The target, a putative gamma-glutamylcyclotransferase from Lachnospiraceae: MNNHKAKTQLETSQKLTAPYLFTYGTFRHPYVQKHILGRVIEGQEAVLEGYTINCAGQYYDIIEKADANVPGVILPLTEEELDRADIWEDVPLYKRCRKKVRIANGFVTAIVYVKTNRTEPFIELTDYASLSQLSEEKLKEAIDACVASHPELQNMHKQK

The starting design, a minibinder of 90 residues: GDDDDDDDDDEARAKLAEIFLRLFRDAYEALIKRGASSEEIAEFEAAAEEFFRLIYKLSPDDLWRLFRSFFRKYILSDDGNGGSSYYIFN

In silico complex, binder last:
């Protein structure tokens, strides 16, 4: 009897938790948020502790590394917005993982996209300033291609 | 009437082909301008041909993945120094 109550309370608590996305890349950009997620979202600065960025592959990934930190932003998303993020992030090549991230007043659990299979050598990113420098022209081309290949994204954008 | 529902998917793929064709042309010119080897050009042409060969055959997710691979390799790398290359999609 007591085990049923504890299990039910835990499951209820997990269902009530709104998802946060931790992003260190393009979802930090309001243009990507607007056109992929459907709105500009006020984020909060956050740090994923104990990880670094591997830049060896075609797209970046996070890898465990003691004493390293990945700076980023958390975004409070709806489940529908997270489903749209899955498209942009190329699930299932990348997968949602829950990680604890540091914010100004403590820690939260956030979803981080992590590469599913790692066959690339490790080459650590050394210039994190470049994470914030992308031309809107190149973003527009990538967004247009994503929307063209997934027309359901176009309908959401028009409604917003 | 209402036999046009299949046309929406074909129209989406035609739009993707147009986007890719513009990007392909720009990337090809950049490769020539920087003096890319004949081997590099052949690899680029093979990748472009594969995209157009598959555009009506792959699922939307597989097309998006194929586009991302091309975009990262040929479009984002045109700066040479990584300064404007986004580590995008993550």

The site combined a helical stretch of the target, from Lys138 to Ser149, with neighboring loops bearing Tyr24, Tyr59, Tyr60 and Asp90. The binder laid its first and third helices against the helical stretch, while its third helix and C-terminal tail also reached the loops. All structures and binding outcomes here were computed, not measured. Each trial modified the best design so far, called the reference.

The first trial changed phenylalanine 67 to glutamine in the binder's third helix, where the ring rested on the target's Ala142 and Ala145. Predicted affinity decreased, and the variant could not be placed reliably. A polar amide was probably a poor partner for two alanine methyl groups.

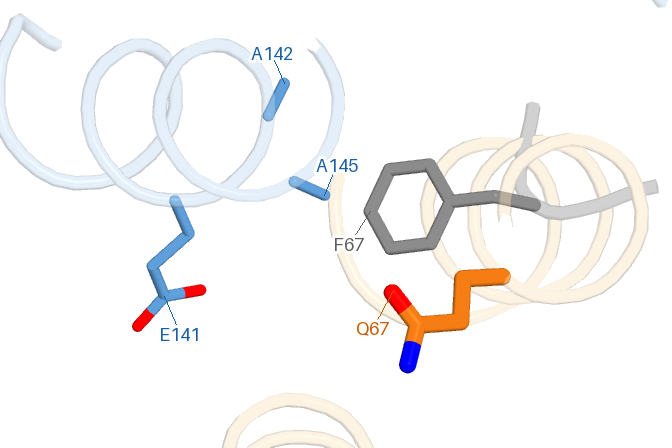
Phenylalanine 67 to glutamine, with the old side chain gray, the new one orange, and target Glu141, Ala142 and Ala145 blue. The close-ups each come from a single predicted structure, whose polar contacts are dashed; only those that persist from model to model count as bonds in the text.

Next came isoleucine 75 to phenylalanine in the third helix, with tyrosine 86 to arginine and tyrosine 87 to glycine in the tail. The backbone of Ile75 had hydrogen-bonded to target Lys138, Tyr86 had no stable partner, and Tyr87 had touched target Tyr60 and Ser130. The calculation disfavored the combination and left its binding geometry uncertain. Losing the Tyr87 ring may have contributed.

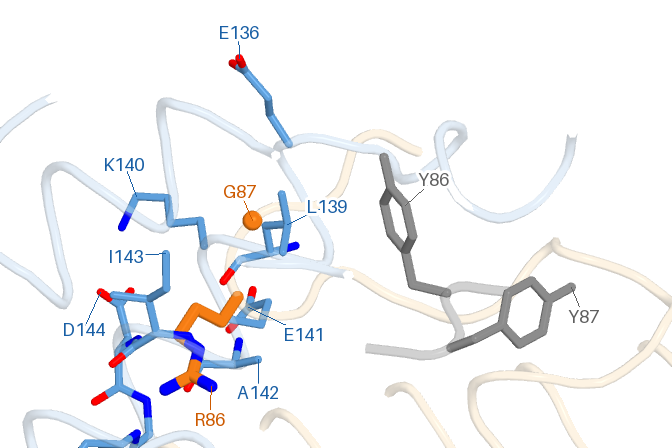
Tyrosine 86 to arginine and tyrosine 87 to glycine, overlaid on the earlier pose, with target Leu139 through Cys146.

The third trial changed alanine 12 to asparagine in the first helix, at a position that only grazed target Ala148 and Pro151. Predicted affinity increased greatly, and this became the reference. Asn12 hydrogen-bonded to target Gln154, suggesting that the longer, polar side chain reached a partner unavailable to alanine. Far along the chain, binder Ile88 also gained contacts with target Gly25, Tyr60 and Leu131.

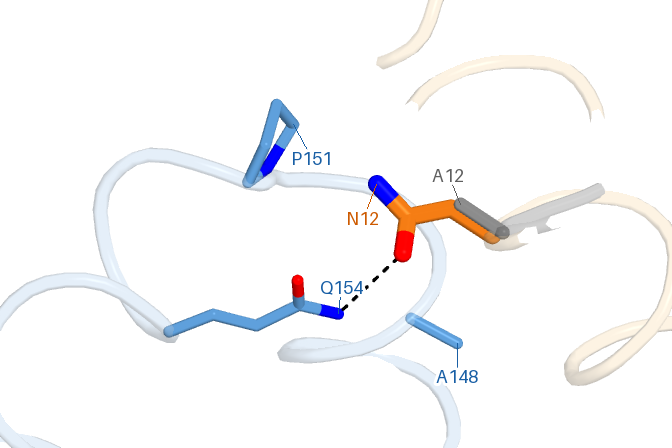
Alanine 12 to asparagine, beside target Ala148, Pro151 and Gln154.

The fourth trial combined arginine 13 to glycine, arginine 72 to valine and asparagine 90 to glutamate. Arg13, in the first helix, had brushed target Ala148, and Arg72, in the third, had packed against and hydrogen-bonded to Gln58 and Tyr59. The terminal Asn90 had bonded to target Gly25, Thr26, Tyr60 and Tyr94. The modelled interface deteriorated. Val72 kept only the Gln58 packing, and Glu90, despite bonding to the backbone of target Tyr24 and Gly25, sat close to target Glu89. Charge repulsion and lost contacts could both have mattered.

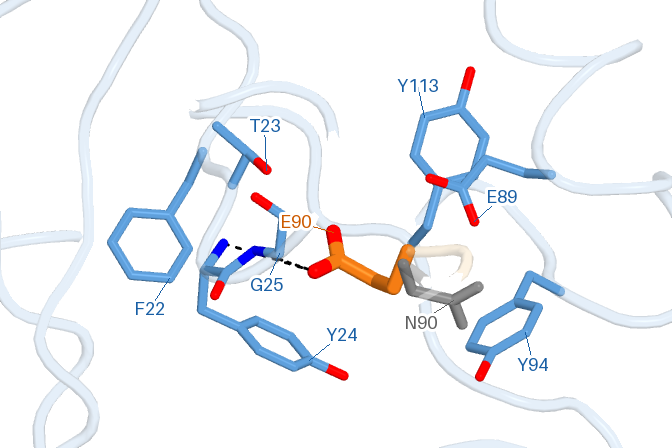
Asparagine 90 to glutamate, among target Tyr24, Gly25, Glu89 and Tyr94.

Arginine 68 to isoleucine, tyrosine 86 to methionine and phenylalanine 89 to tryptophan followed. From the third helix, Arg68 had lain against target Tyr59 and formed a salt bridge with Asp90. The Tyr86 backbone had bonded to target Tyr60, and Phe89 had nestled among target Tyr59, Trp88 and Ala142. The set was predicted to be severely damaging, and no dependable pose emerged. Isoleucine could not keep the salt bridge, and tryptophan may have been too bulky, but their effects were not separated.

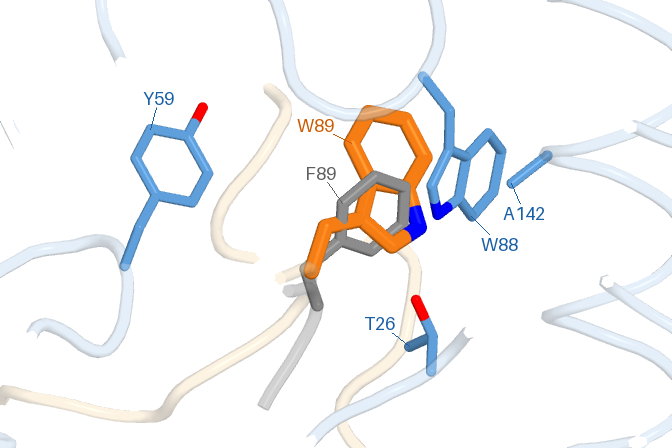
Phenylalanine 89 to tryptophan, with target Thr26, Tyr59, Trp88 and Ala142.

The sixth trial changed lysine 15 to glutamate and arginine 22 to glutamine in the first helix, along with arginine 68 to glutamine. Lys15 had skimmed target Ala148, while the arginines had paired with target Glu141 and Asp90, respectively. Predicted affinity fell sharply. With no trustworthy structure, the likeliest explanation was the removal of positive charges that faced acidic target residues.

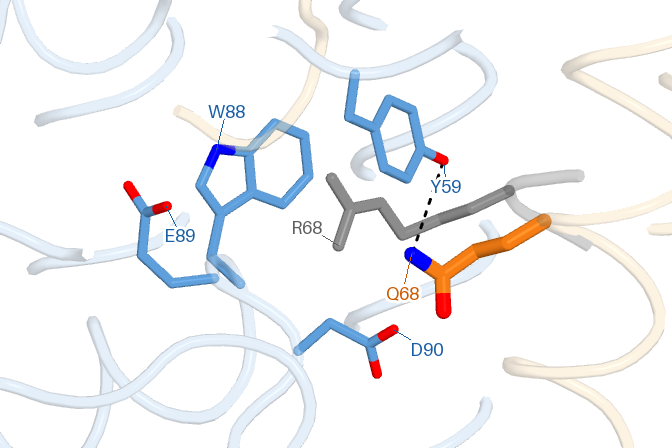
Arginine 68 to glutamine, near target Tyr59, Trp88, Glu89 and Asp90.

The seventh trial changed arginine 65 to histidine in the third helix. The arginine had formed a salt bridge with target Asp90 and touched Leu93. This substitution was predicted to be beneficial and was carried forward. His65 packed against Asp90 and hydrogen-bonded to it, while the binder's Asn90 gained a backbone hydrogen bond to target Thr23. A compact ring may have served this spot better than a long, flexible chain, especially with binder Arg68 already supplying a charge.

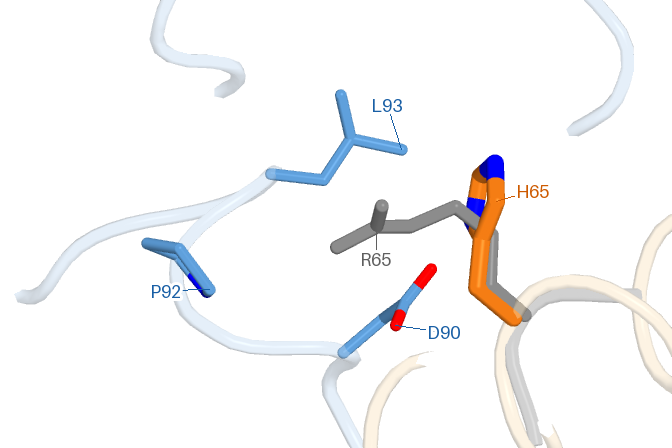
Arginine 65 to histidine, beside target Asp90, Pro92 and Leu93.

Aspartate 10 to leucine altered a first-helix position that had no lasting contact with the target. It was predicted to be neutral, and the reference stayed as it was. Leucine found no partner either, which probably explained why such different chemistry mattered so little.

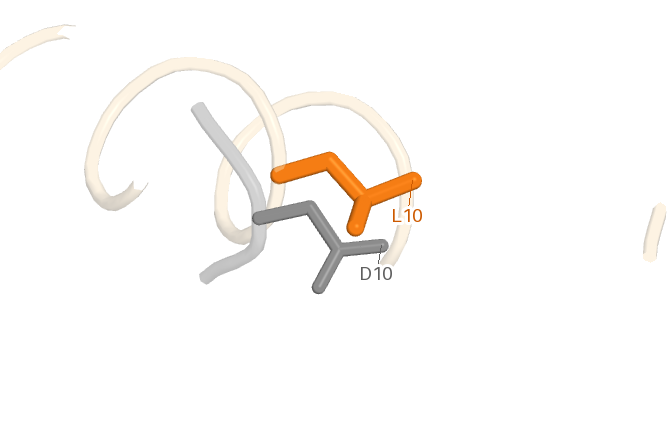
Aspartate 10 to leucine, with no target residue near enough to be drawn.

The ninth trial changed tyrosine 86 to lysine in the tail, where the tyrosine lightly touched target Tyr60 and Leu134. The calculation strongly disfavored it and gave no clear docking arrangement. Such faint contacts did not explain so large an effect.

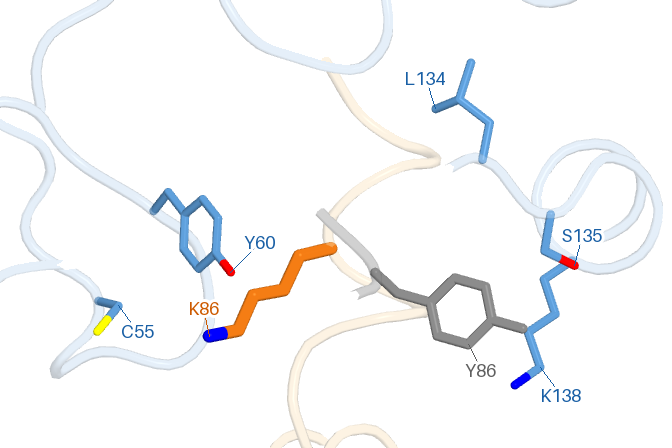
Tyrosine 86 to lysine, overlaid on the earlier pose, with target Tyr60, Leu134 and Lys138.

One position along, tyrosine 87 to asparagine replaced a ring that now lay against target Thr26 and Leu134. Predicted affinity decreased steeply, and the new contacts could not be established. A short amide presumably offered too little nonpolar surface to cover the leucine.

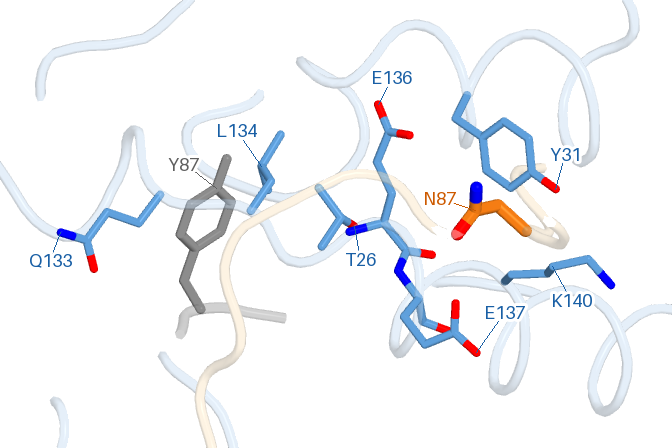
Tyrosine 87 to asparagine, overlaid on the earlier pose, with target Thr26, Gln133 and Leu134.

The eleventh trial changed asparagine 90 to lysine. This terminal residue had rested against target Tyr24 and Tyr94, with its backbone bonded to Thr23, Gly25 and Thr26. The substitution was predicted to be highly deleterious, leaving the binder's placement in doubt. Since glutamate here had also belonged to a disfavored variant, the spot may have suited a small, neutral side chain better than a longer one of either charge.

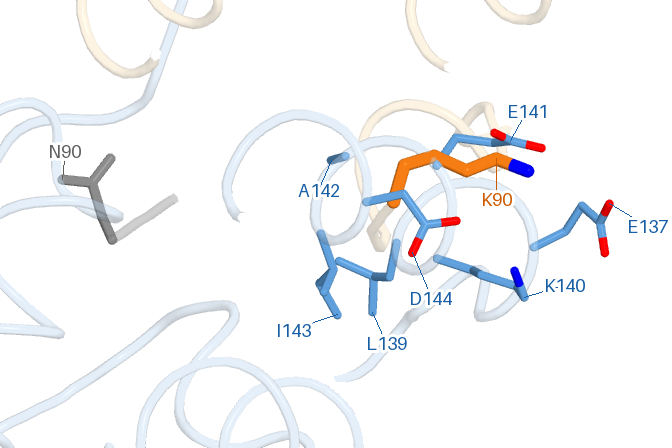
Asparagine 90 to lysine, overlaid on the earlier pose, with target Glu137 and Leu139 through Asp144.

Histidine 65 to glutamine then replaced the ring that touched and hydrogen-bonded to target Asp90. A large drop in predicted affinity followed, without a reliable pose. Glutamine can also donate hydrogen bonds, so that ability alone seemed insufficient. Histidine and arginine both have flat groups able to carry positive charge, which may have suited the aspartate.

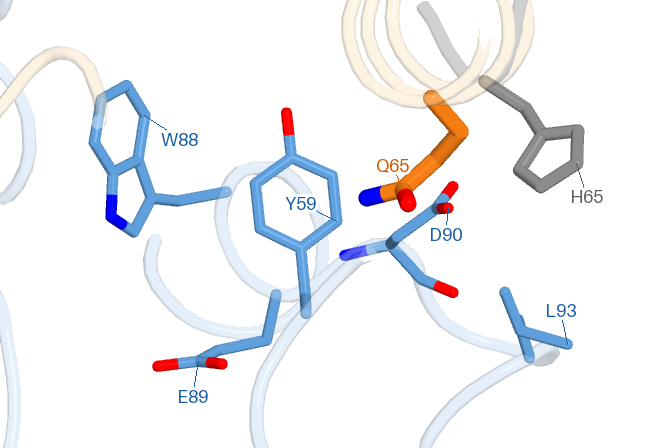
Histidine 65 to glutamine, overlaid on the earlier pose, with target Tyr59, Asp90 and Leu93.

The thirteenth trial changed phenylalanine 71 to histidine in the third helix, where the ring had leaned on target Lys138 and Ala142. The modelled interface deteriorated markedly. His71 hydrogen-bonded to target Glu141 instead, and packing was lost elsewhere, between binder Ile19, His65 and Tyr87 and target Ala145, Asp90 and Leu134, respectively. The new polar bond apparently could not repay the loss of hydrophobic contact.

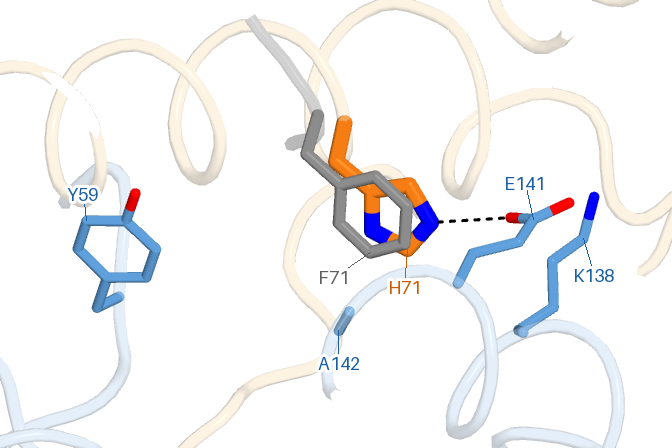
Phenylalanine 71 to histidine, with target Tyr59, Lys138, Glu141 and Ala142.

Three tail substitutions came together next: tyrosine 86 to proline, isoleucine 88 to valine and phenylalanine 89 to tyrosine. In the reference, Tyr86 grazed target Tyr60 and Leu134, Ile88 just reached Thr26, and Phe89 pressed against Tyr59 and Trp88. The trio was heavily disfavored by the calculation, and its geometry remained unresolved. Proline might have distorted the tail, or the added hydroxyl might have fitted poorly among the target's rings.

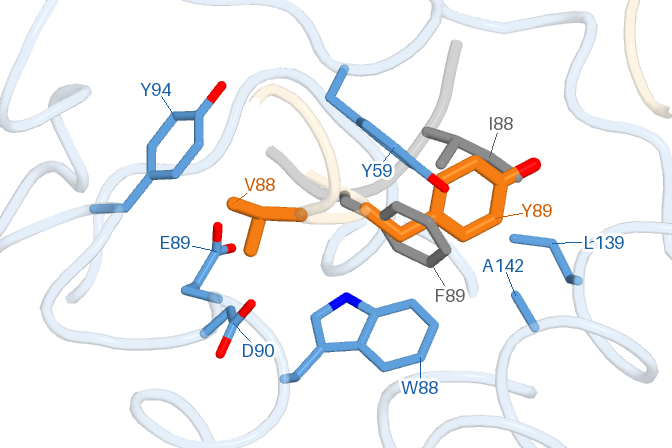
Phenylalanine 89 to tyrosine and isoleucine 88 to valine, with target Tyr59, Trp88, Tyr94 and Ala142.

The fifteenth trial joined arginine 72 to lysine with tyrosine 86 to serine and isoleucine 88 to asparagine. Arg72 had lain along target Gln58 and Tyr59 and bonded to the Gln58 backbone, while the two tail residues made the same light contacts as before. Predicted affinity decreased greatly, with no convincing bound structure. The tail's loss of nonpolar bulk was one possible cause, though lysine could also have contributed.

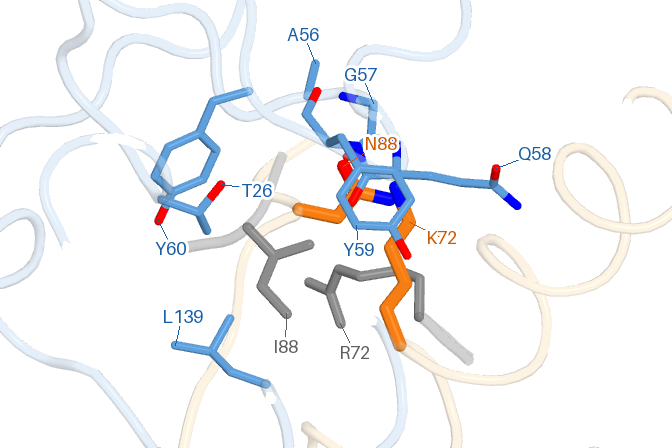
Isoleucine 88 to asparagine and arginine 72 to lysine, overlaid on the earlier pose, with target Thr26, Gln58, Tyr59 and Tyr60.

The sixteenth trial combined phenylalanine 24 to tyrosine, serine 85 to proline and tyrosine 86 to lysine. Phe24, in the binder's first helix, had no persistent target contact. In the tail, Ser85 had brushed target Ser130, and Tyr86 had brushed Tyr60 and Leu134. The combination was predicted to be advantageous and became the reference. The Pro85 backbone hydrogen-bonded to target Tyr60, Lys86 made only glancing contacts, and the binder's Tyr24 remained unengaged. Binder Leu63 gained contact with target Ser149, while Ser69 and Arg72 lost hydrogen bonds to target Gln58. Lys86 alone had been strongly disfavored, so its companions evidently changed the balance. Proline may have stiffened the tail in a useful shape, but no variant isolated it.

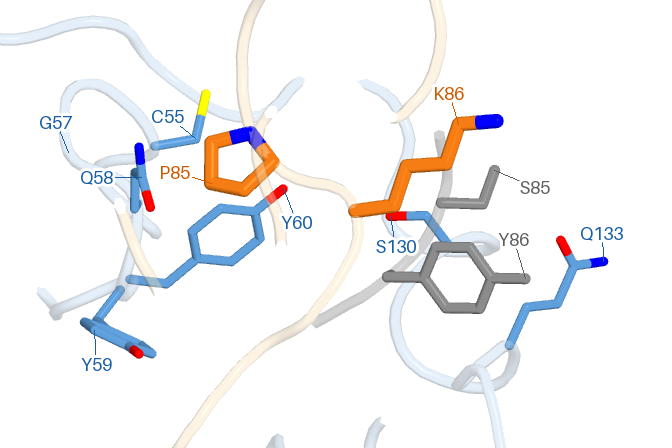
Tyrosine 86 to lysine and serine 85 to proline, with target Tyr60, Ser130 and Gln133.

That design was the best overall, with predicted affinity far above the start. It carried Asn12, Tyr24, His65, Pro85 and Lys86: GDDDDDDDDDENRAKLAEIFLRLYRDAYEALIKRGASSEEIAEFEAAAEEFFRLIYKLSPDDLWHLFRSFFRKYILSDDGNGGSPKYIFN

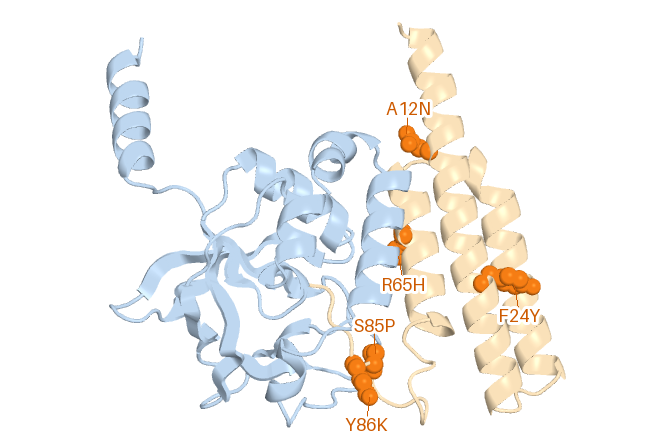
The final complex, with the target pale blue, the binder pale orange, and side chains that differ from the start as orange spheres.

Taken together, the predictions favored a hydrophobic face against the target's alanine-rich helix. Binder Phe67 and Phe71 each fared better than a polar replacement, and Leu16, Ile19 and Trp64 added packing, though they were never varied. Around that face, the calculation preferred matched polar groups: asparagine at binder position 12, near target Pro151 and Gln154, and histidine at 65, against target Asp90. Binder Arg22 and Arg68 supplied salt bridges and Arg72 covered target Gln58 and Tyr59, although these arginines were only ever replaced in combinations.

In the binder's tail, the favored pattern was a ring at 87, nonpolar Ile88 and Phe89, and a neutral Asn90 whose backbone bonded to the target segment from Thr23 to Phe27. Single substitutions supported this at 87 and 90, while the evidence at 88 and 89 was less direct. The predictions argued against making the contacting phenylalanines polar, shrinking Tyr87, placing glutamine at 65, giving the last residue a charged side chain, or introducing Lys86 without its accompanying substitutions.